Reshaping a Minibinder for a STAS/SEC14 Domain Protein

The target, a STAS/SEC14 domain-containing protein from Flavobacteriaceae: MPAKEVQLTFGKISIHDNFLVAKFNEGVLFNLENNRQLLNLANETFNGGNFGYISNRENSYAVDPMVYRESASITNLKAIAVVCNNDLTKRNAVEVERKFYKNDSSFKVFDNLEEAITWVKQMI

The starting design, a 92-residue minibinder: NNGIQIVKATLGDAVVEVSSDMTKEEAIAKIKELFKLAGVKLKLTKGQEDAAMENLYQIAKYMMQNPDDPELQAELREKLDLALKVIAKVNQ

The two are predicted to dock like this:
Amino acid sequence: MPAKEVQLTFGKISIHDNFLVAKFNEGVLFNLENNRQLLNLANETFNGGNFGYISNRENSYAVDPMVYRESASITNLKAIAVVCNNDLTKRNAVEVERKFYKNDSSFKVFDNLEEAITWVKQMI
Amino acid sequence: NNGIQIVKATLGDAVVEVSSDMTKEEAIAKIKELFKLAGVKLKLTKGQEDAAMENLYQIAKYMMQNPDDPELQAELREKLDLALKVIAKVNQ
Repeated sequence: MPAKEVQLTFGKISIHDNFLVAKFNEGVLFNLENNRQLLNLANETFNGGNFGYISNRENSYAVDPMVYRESASITNLKAIAVVCNNDLTKRNAVEVERKFYKNDSSFKVFDNLEEAITWVKQMI
Repeated sequence: NNGIQIVKATLGDAVVEVSSDMTKEEAIAKIKELFKLAGVKLKLTKGQEDAAMENLYQIAKYMMQNPDDPELQAELREKLDLALKVIAKVNQ
């Protein structure tokens, strides 16, 4: 059965046993307040336990650069996966976003959701 | 100077300046001008282009808002330079 889905103002979040899958809306600027809402959802869902996060990047959107600094300080966020299927998003994730995430072994880019899920489950 | 912060955006030999007294629309227009000056023809969808320009603007904005933070300045400078190069590479 599919995981529980939550609709937020900036995207749809699929909740799994110990990870979230997020698909953000076309054209949003994902900002600090959005990230804090997402973190609150994760902490309530997983009771402060370890969790993973999968960014399913089917839509085009921007991310406030300060979001990555706040996310890097979250000790129970064990893995970030990016799922994308276009050259711009993939290259940006690898060459820009991962480079500035403080633990690059916990940030990985995938062509498909199934591989991302497998990897995230191993990291938790 | 008179409190105006300036960020130079560079791609190859092309340079433009984004300043704190610009509107967001003016700053994005300057960033698009940079690609034109560098000979890069953007072949992105409208959604991809809008998101990419928004991201570049946000980086420049934080640089202009934090002139006295050298560690953040260095990080954001590298992010800006890399993001510009990625866009150029994808459009070659």

The site on the target combines a largely nonpolar patch (Pro65, Met66, Val96, Phe100), a loop from Ser60 to Asp64, and a helical stretch carrying Leu88, Arg91, Asn92 and Glu95. The binder meets it mainly with helices 2 and 3. All structures and effects on binding here are computed, and none has been tested experimentally. Each mutant is made from the best design so far and compared with it, and every swap is in the binder.

What happens to affinity for the target with tyrosine in place of Lys79?

Result: Predicted affinity holds steady. In helix 3, the lysine rests against the target's Phe100, while the ring also reaches Pro65, Tyr68 and Val96. Broader contact brings no clear benefit, and the lysine stays.

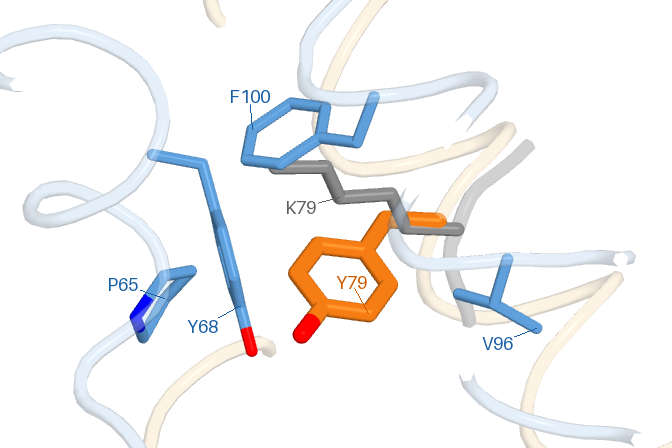
Tyrosine in place of Lys79 near the target's Pro65, Tyr68, Val96 and Phe100, with the old side chain gray, the new one orange and target residues blue. Dashes in these pictures mark polar contacts in a single prediction; the discussion ignores those that don't recur across predictions.

How would serine in place of Gly47, with leucine in place of Ala51, change the interaction?

Result: It is predicted to weaken sharply. In helix 2, the serine turns a glancing contact with the target's Glu26 into a hydrogen bond. The leucine keeps alanine's contacts with the target's Ser60 and Tyr61 and adds Gly27 and Ala62. Crowding against these loops is plausible, though either swap could be responsible.

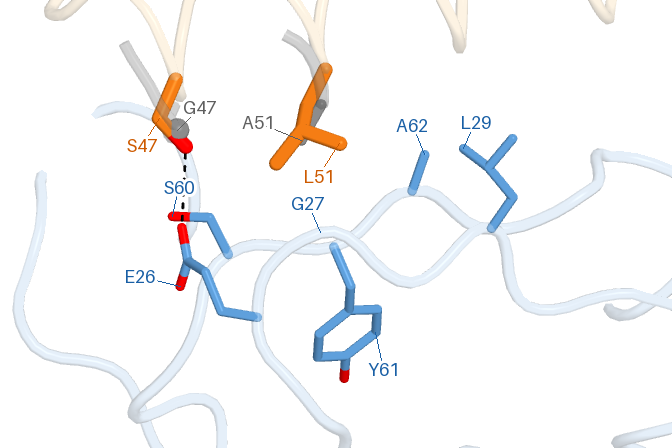
Serine in place of Gly47 and leucine in place of Ala51, by the target's Glu26, Gly27, Ser60 and Tyr61.

Does arginine in place of Val86 make the binder bind better?

Result: No, predicted binding is much worse. The helix 3 valine sits against the target's Arg91, Asn92 and Glu95. Arginine instead hydrogen-bonds to Asn92 and touches Val96, while distant contacts with the target's Leu88, Pro65 and Met66 disappear. The long, charged chain may shift how the whole binder sits.

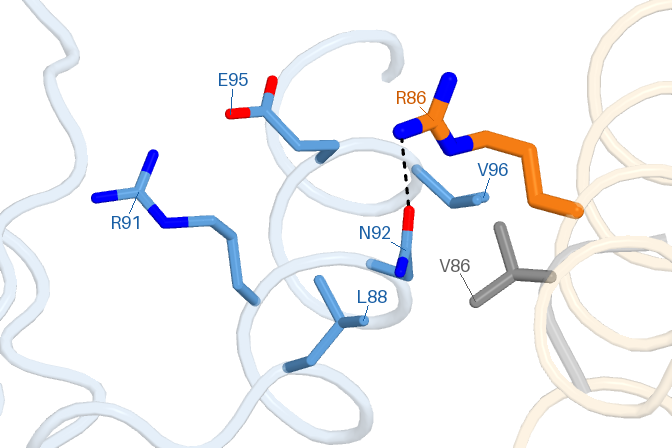
Arginine in place of Val86, among the target's Arg91, Asn92, Glu95 and Val96.

What happens to affinity with tyrosine in place of Ala51 and histidine in place of Ala83?

Result: Modeled affinity falls steeply. The tyrosine adds the target's Ala62 to alanine's contacts. In helix 3, Ala83 only grazes the target's Val96, whereas histidine presses against it and hydrogen-bonds to Asn92. The swaps cannot be separated, but enlarging position 51 again accompanies a large loss.

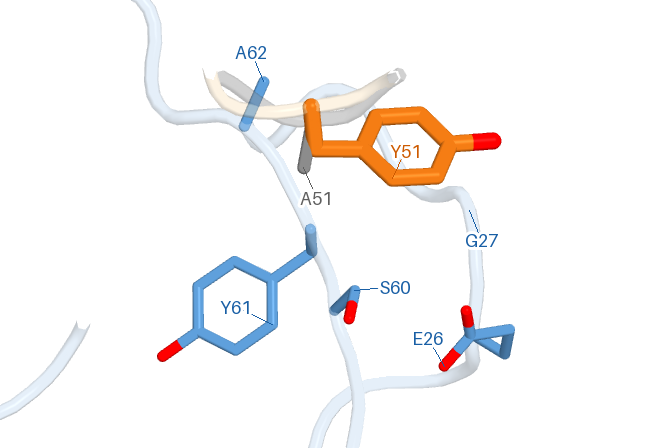
Tyrosine in place of Ala51, beside the target's Ser60, Tyr61 and Ala62.

How would histidine in place of Gln48, with tyrosine in place of Lys89, change the interaction?

Result: The prediction is essentially unchanged. Gln48 in helix 2 only skims the target, while histidine meets its Ser60 and hydrogen-bonds to its Asn86. In helix 3, tyrosine still contacts the target's Arg91 but removes a nearby like charge. Both changes look favorable chemically, so the contacts leave the flat outcome unexplained.

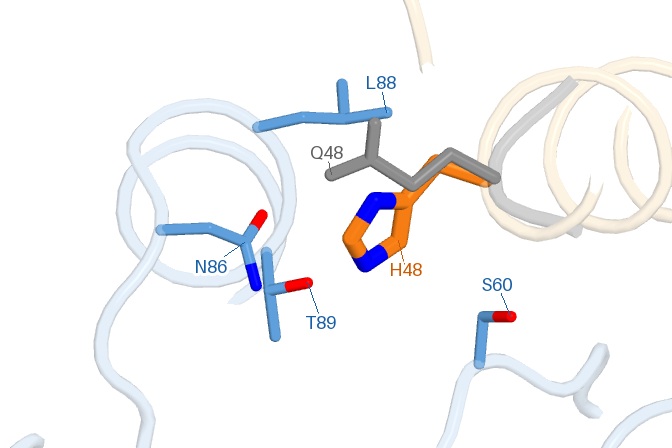
Histidine in place of Gln48, near the target's Ser60, Asn86 and Leu88.

Does aspartate in place of Val86 improve binding?

Result: No, it is predicted to bind worse. Aspartate keeps valine's contact with the target's Arg91, loses Asn92, and brings a negative charge close to Glu95. Since both charges have now fared poorly, a compact, neutral side chain probably suits this spot between oppositely charged target residues.

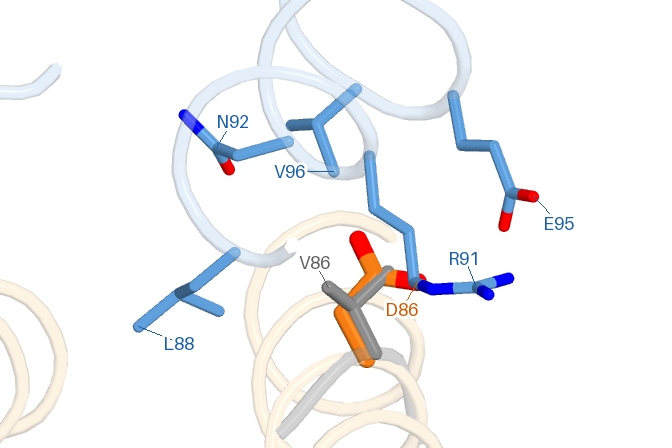
Aspartate in place of Val86, near the target's Arg91 and Glu95.

What happens to affinity with leucine in place of Asn55 and phenylalanine in place of Leu72?

Result: Computed affinity drops heavily. Asn55 in helix 2 lies lightly against the target's Ala62 and Val63, but leucine turns to Pro65 and Val96. The phenylalanine in helix 3 keeps the target's Met66 and adds Arg69. Binder residues Ala51, Ile59 and Glu75 each lose a contact, suggesting that the new nonpolar packing disturbs the surrounding fit.

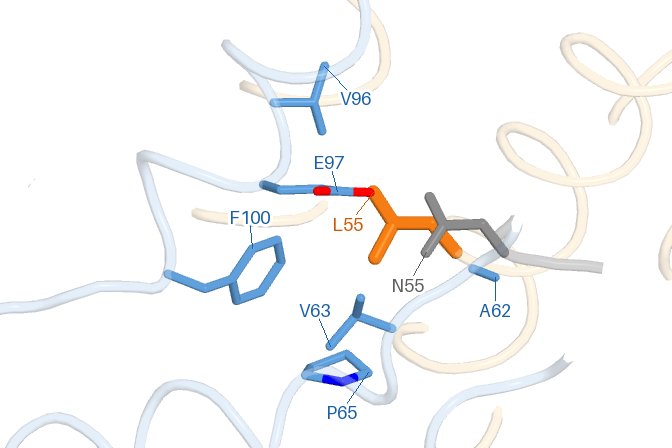
Leucine in place of Asn55, with the target's Ala62, Val63, Pro65 and Val96.

How would valine in place of Glu78 change the interaction?

Result: It likely wouldn't change it, by prediction. The helix 3 glutamate forms a salt bridge with the target's Lys99 and leans on Phe100, and valine keeps only the latter contact. The bridge seems dispensable, as ion pairs exposed to water often are.

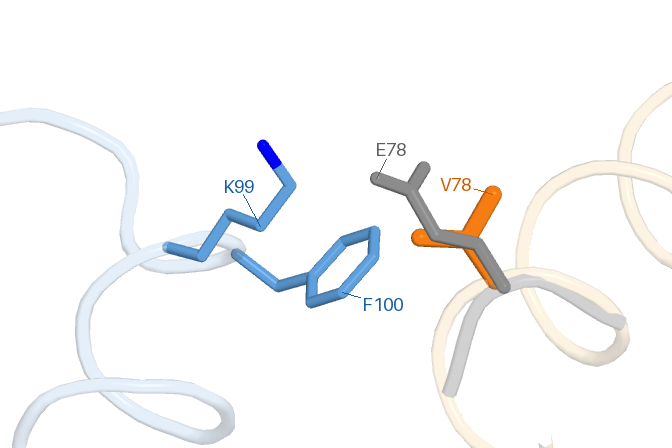
Valine in place of Glu78, beside the target's Lys99 and Phe100.

Does glutamine in place of Ala51, with asparagine in place of Glu78, improve binding?

Result: No, modeled binding is far weaker. The glutamine reaches the target's Gly27 and hydrogen-bonds to the backbone of its Ala62, while the asparagine makes no lasting contact. Losing the salt bridge was tolerated before, so suspicion falls on position 51, without proof.

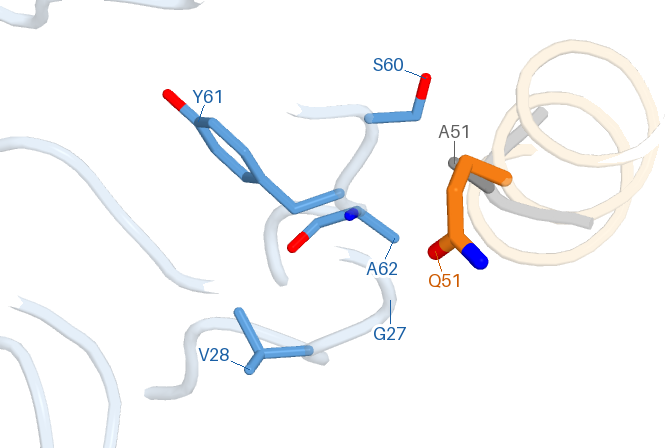
Glutamine in place of Ala51, by the target's Gly27, Ser60, Tyr61 and Ala62.

What happens to affinity with phenylalanine in place of Ala51?

Result: Predicted affinity falls sharply. The ring keeps the target's Ser60 and Tyr61 and adds Gly27, and this time no second swap shares the blame. Every larger residue tried here, polar or nonpolar, accompanies a large loss, which suggests that helix 2 lies too close to these loops to accept bulk.

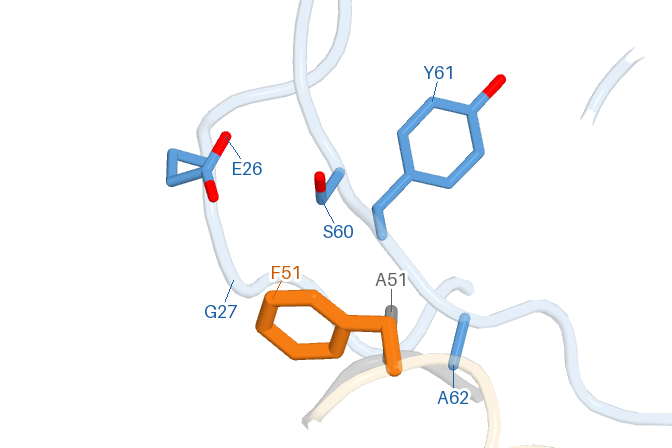
Phenylalanine in place of Ala51, against the target's Gly27, Ser60 and Tyr61.

How would alanine in place of Leu44, with tyrosine in place of Gln58, change the interaction?

Result: It is expected to weaken it. Shortening Leu44, in a binder loop, nearly removes its contact with the target's Leu88. In helix 2, tyrosine meets the target's Leu29 and Pro65 just as glutamine does. Contacts with the target's Lys99 and Phe100 also thin out. Lost nonpolar packing may contribute, but neither swap is tested alone.

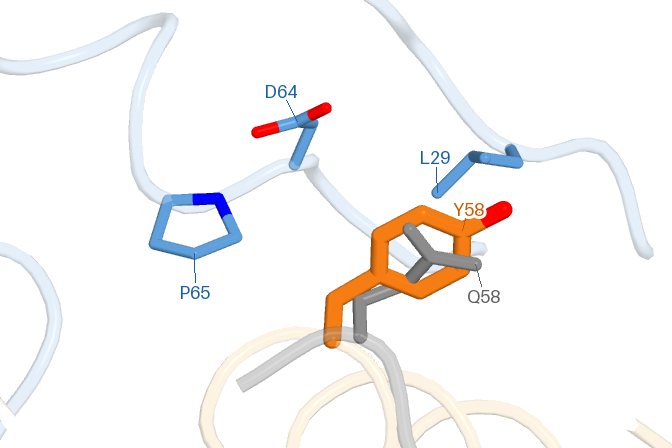
Tyrosine in place of Gln58, near the target's Leu29 and Pro65.

Does methionine in place of Lys79 improve binding?

Result: Yes, predicted binding goes up, and this mutant becomes the best design so far. Methionine keeps the target's Phe100 and adds Pro65, while the binder's Glu75 gains a salt bridge with the target's Lys102. An uncharged chain should be easier to bury than lysine. Tyrosine also reached Pro65 without helping, so methionine's slim, flexible shape probably matters too.

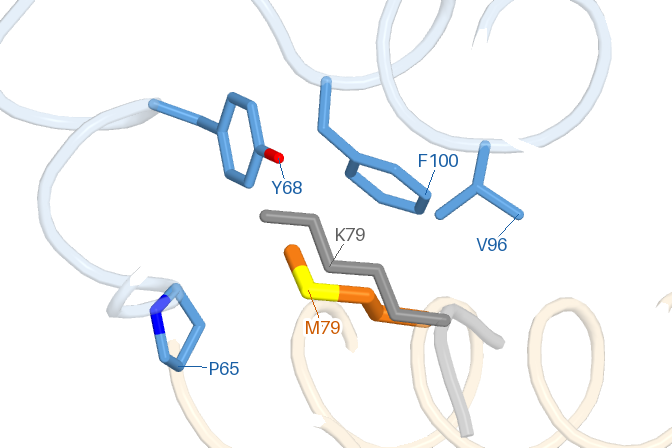
Methionine in place of Lys79, with the target's Pro65, Tyr68, Val96 and Phe100.

What happens to affinity with proline in place of Ile59 and tyrosine in place of Ala83?

Result: Predicted affinity rises, and both swaps join Met79 in the best design so far. Proline retains isoleucine's contact with the target's Pro65, although it often strains helices. Tyrosine lies against the target's Asn92 and Val96, where alanine hardly reached. Filling that space may outweigh a few contacts lost elsewhere, but the credit belongs to the pair.

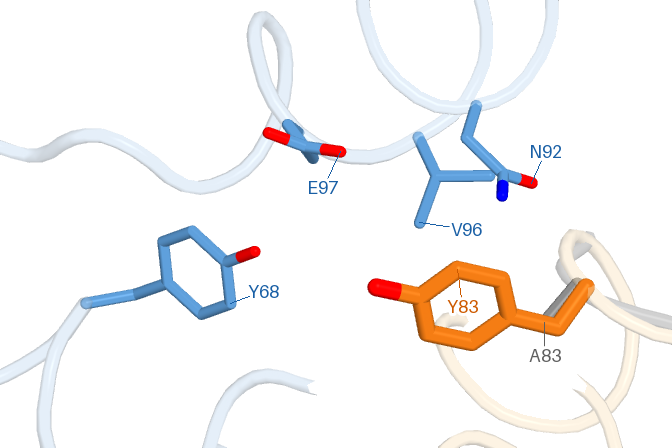
Tyrosine in place of Ala83, against the target's Asn92 and Val96.

How would methionine in place of Leu72, with aspartate in place of Glu75, change the interaction?

Result: Little change is predicted. Position 72 trades the target's Arg69 for Met66. Further along helix 3, the shorter acid keeps the salt bridge to Arg69 but loses the target's Lys102 and Phe100. This edge of the interface appears forgiving.

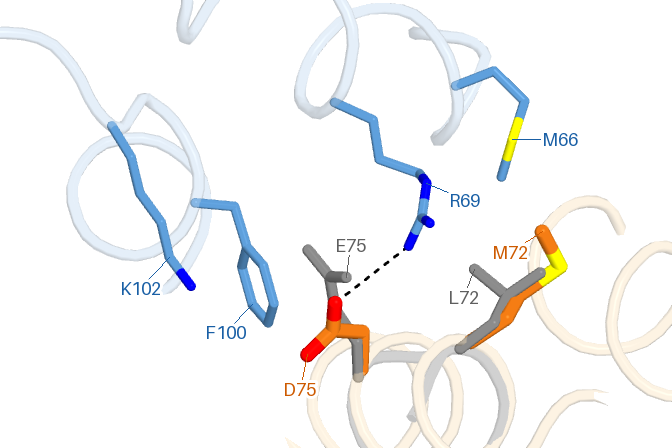
Methionine in place of Leu72 and aspartate in place of Glu75, near the target's Met66, Arg69, Phe100 and Lys102.

Does methionine in place of Leu82 improve binding?

Result: No, computed binding stays about the same. From helix 3, both side chains touch the target's Val96, Lys99 and Phe100. Similar in size and both nonpolar, they seem to do the same job.

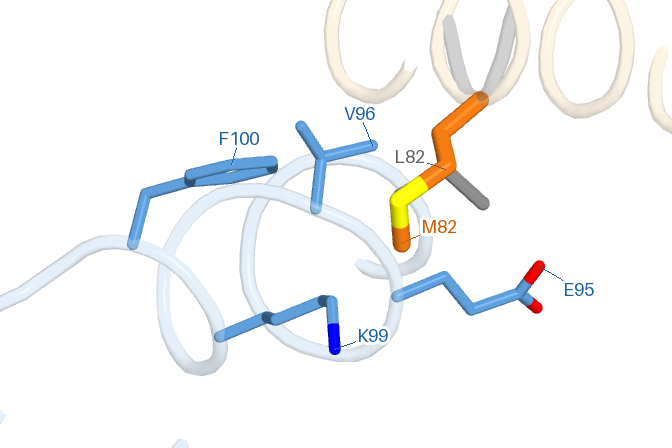
Methionine in place of Leu82, by the target's Val96, Lys99 and Phe100.

What happens to affinity with phenylalanine in place of Leu76 and arginine in place of Glu78?

Result: Modeled affinity holds steady. The ring extends helix 3's contact from the target's Pro65 to Met66 and Arg69. The arginine stays on the target's Phe100 but puts a positive charge near Lys99. A gain and a penalty may cancel, or both may be minor.

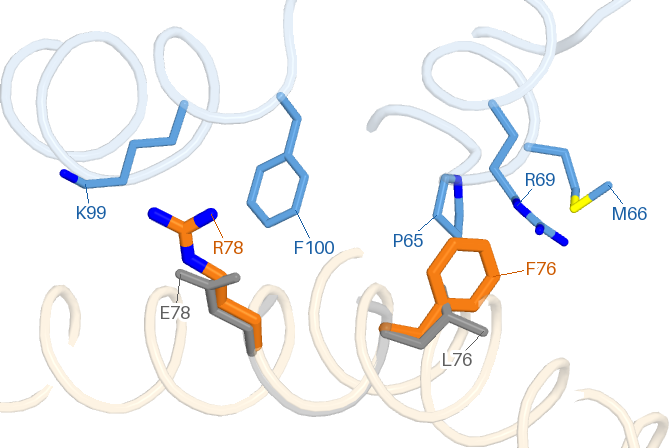
Phenylalanine in place of Leu76 and arginine in place of Glu78, near the target's Pro65, Met66, Arg69, Lys99 and Phe100.

How would tryptophan in place of Glu75, with leucine in place of Val90, change the interaction?

Result: It is predicted to stay much the same. Tryptophan gives up salt bridges to the target's Arg69 and Lys102 and spreads over Pro65, Tyr68, Arg69 and Phe100. Late in helix 3, leucine adds the target's Arg91 to valine's contacts with Asp87 and Leu88. Packing may simply substitute for charge pairing.

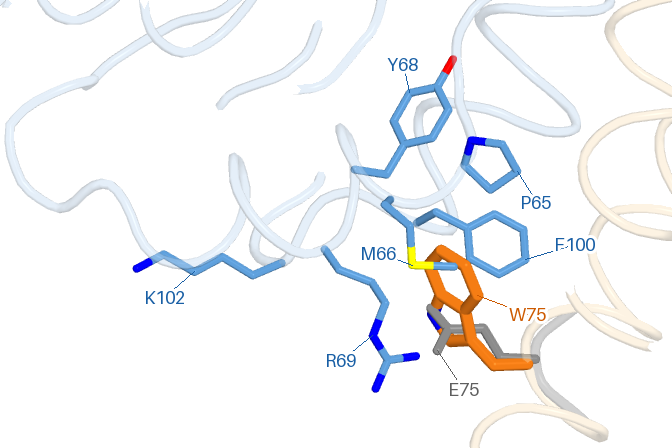
Tryptophan in place of Glu75, with the target's Pro65, Tyr68, Arg69 and Phe100.

Does histidine in place of Asn55 improve binding?

Result: No, predicted binding is about the same. Asn55 by now rests on the target's Ala62 and hydrogen-bonds to the Val63 backbone, and histidine does both. Preserving that bond, which a leucine side chain cannot make, may explain the tolerance.

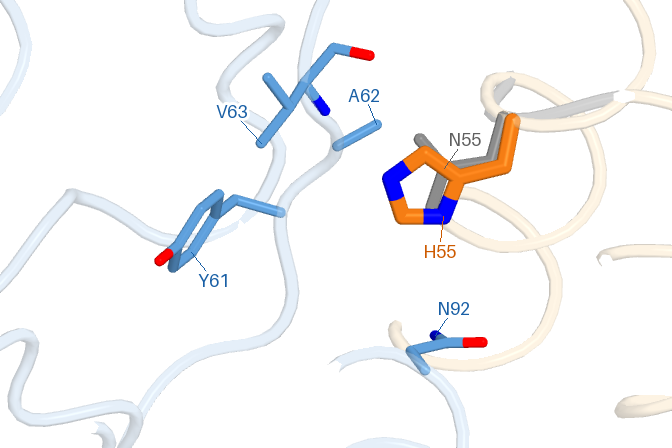
Histidine in place of Asn55, beside the target's Ala62 and Val63.

The best design overall carries methionine in place of Lys79, proline in place of Ile59 and tyrosine in place of Ala83. It is predicted to bind far better than the starting design, with a confidently modeled interface.

Its sequence: NNGIQIVKATLGDAVVEVSSDMTKEEAIAKIKELFKLAGVKLKLTKGQEDAAMENLYQPAKYMMQNPDDPELQAELREMLDLYLKVIAKVNQ

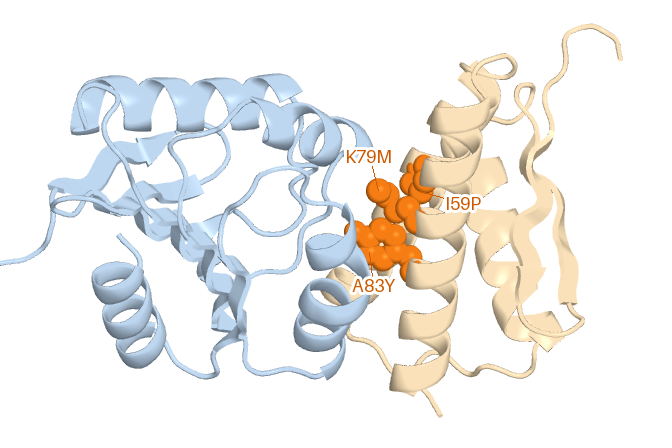
The final complex, with the target pale blue, the binder pale orange and the changed side chains as orange spheres.

So what does this target want from a binder? The predictions favor nonpolar coverage of its Pro65, Tyr68, Val96 and Phe100, with flexible methionine at binder position 79 and leucine or methionine at 82. They favor Tyr83 over the target's Asn92 and Val96 together with Pro59 against its Pro65. The binder's Tyr62, never varied, hydrogen-bonds to the target's Asp64, and Leu44 covers its Leu88. Position 55 accepts asparagine or histidine, each bonding to the target's backbone.

The predictions also favor keeping binder position 51 as small as alanine and position 86 compact and neutral, like valine. Bulk at the first and charge at the second are the clearest things to avoid, even when they bring a new hydrogen bond. Salt bridges from positions 75 and 78 appear negotiable, and extra contacts alone are no reason to expect tighter binding.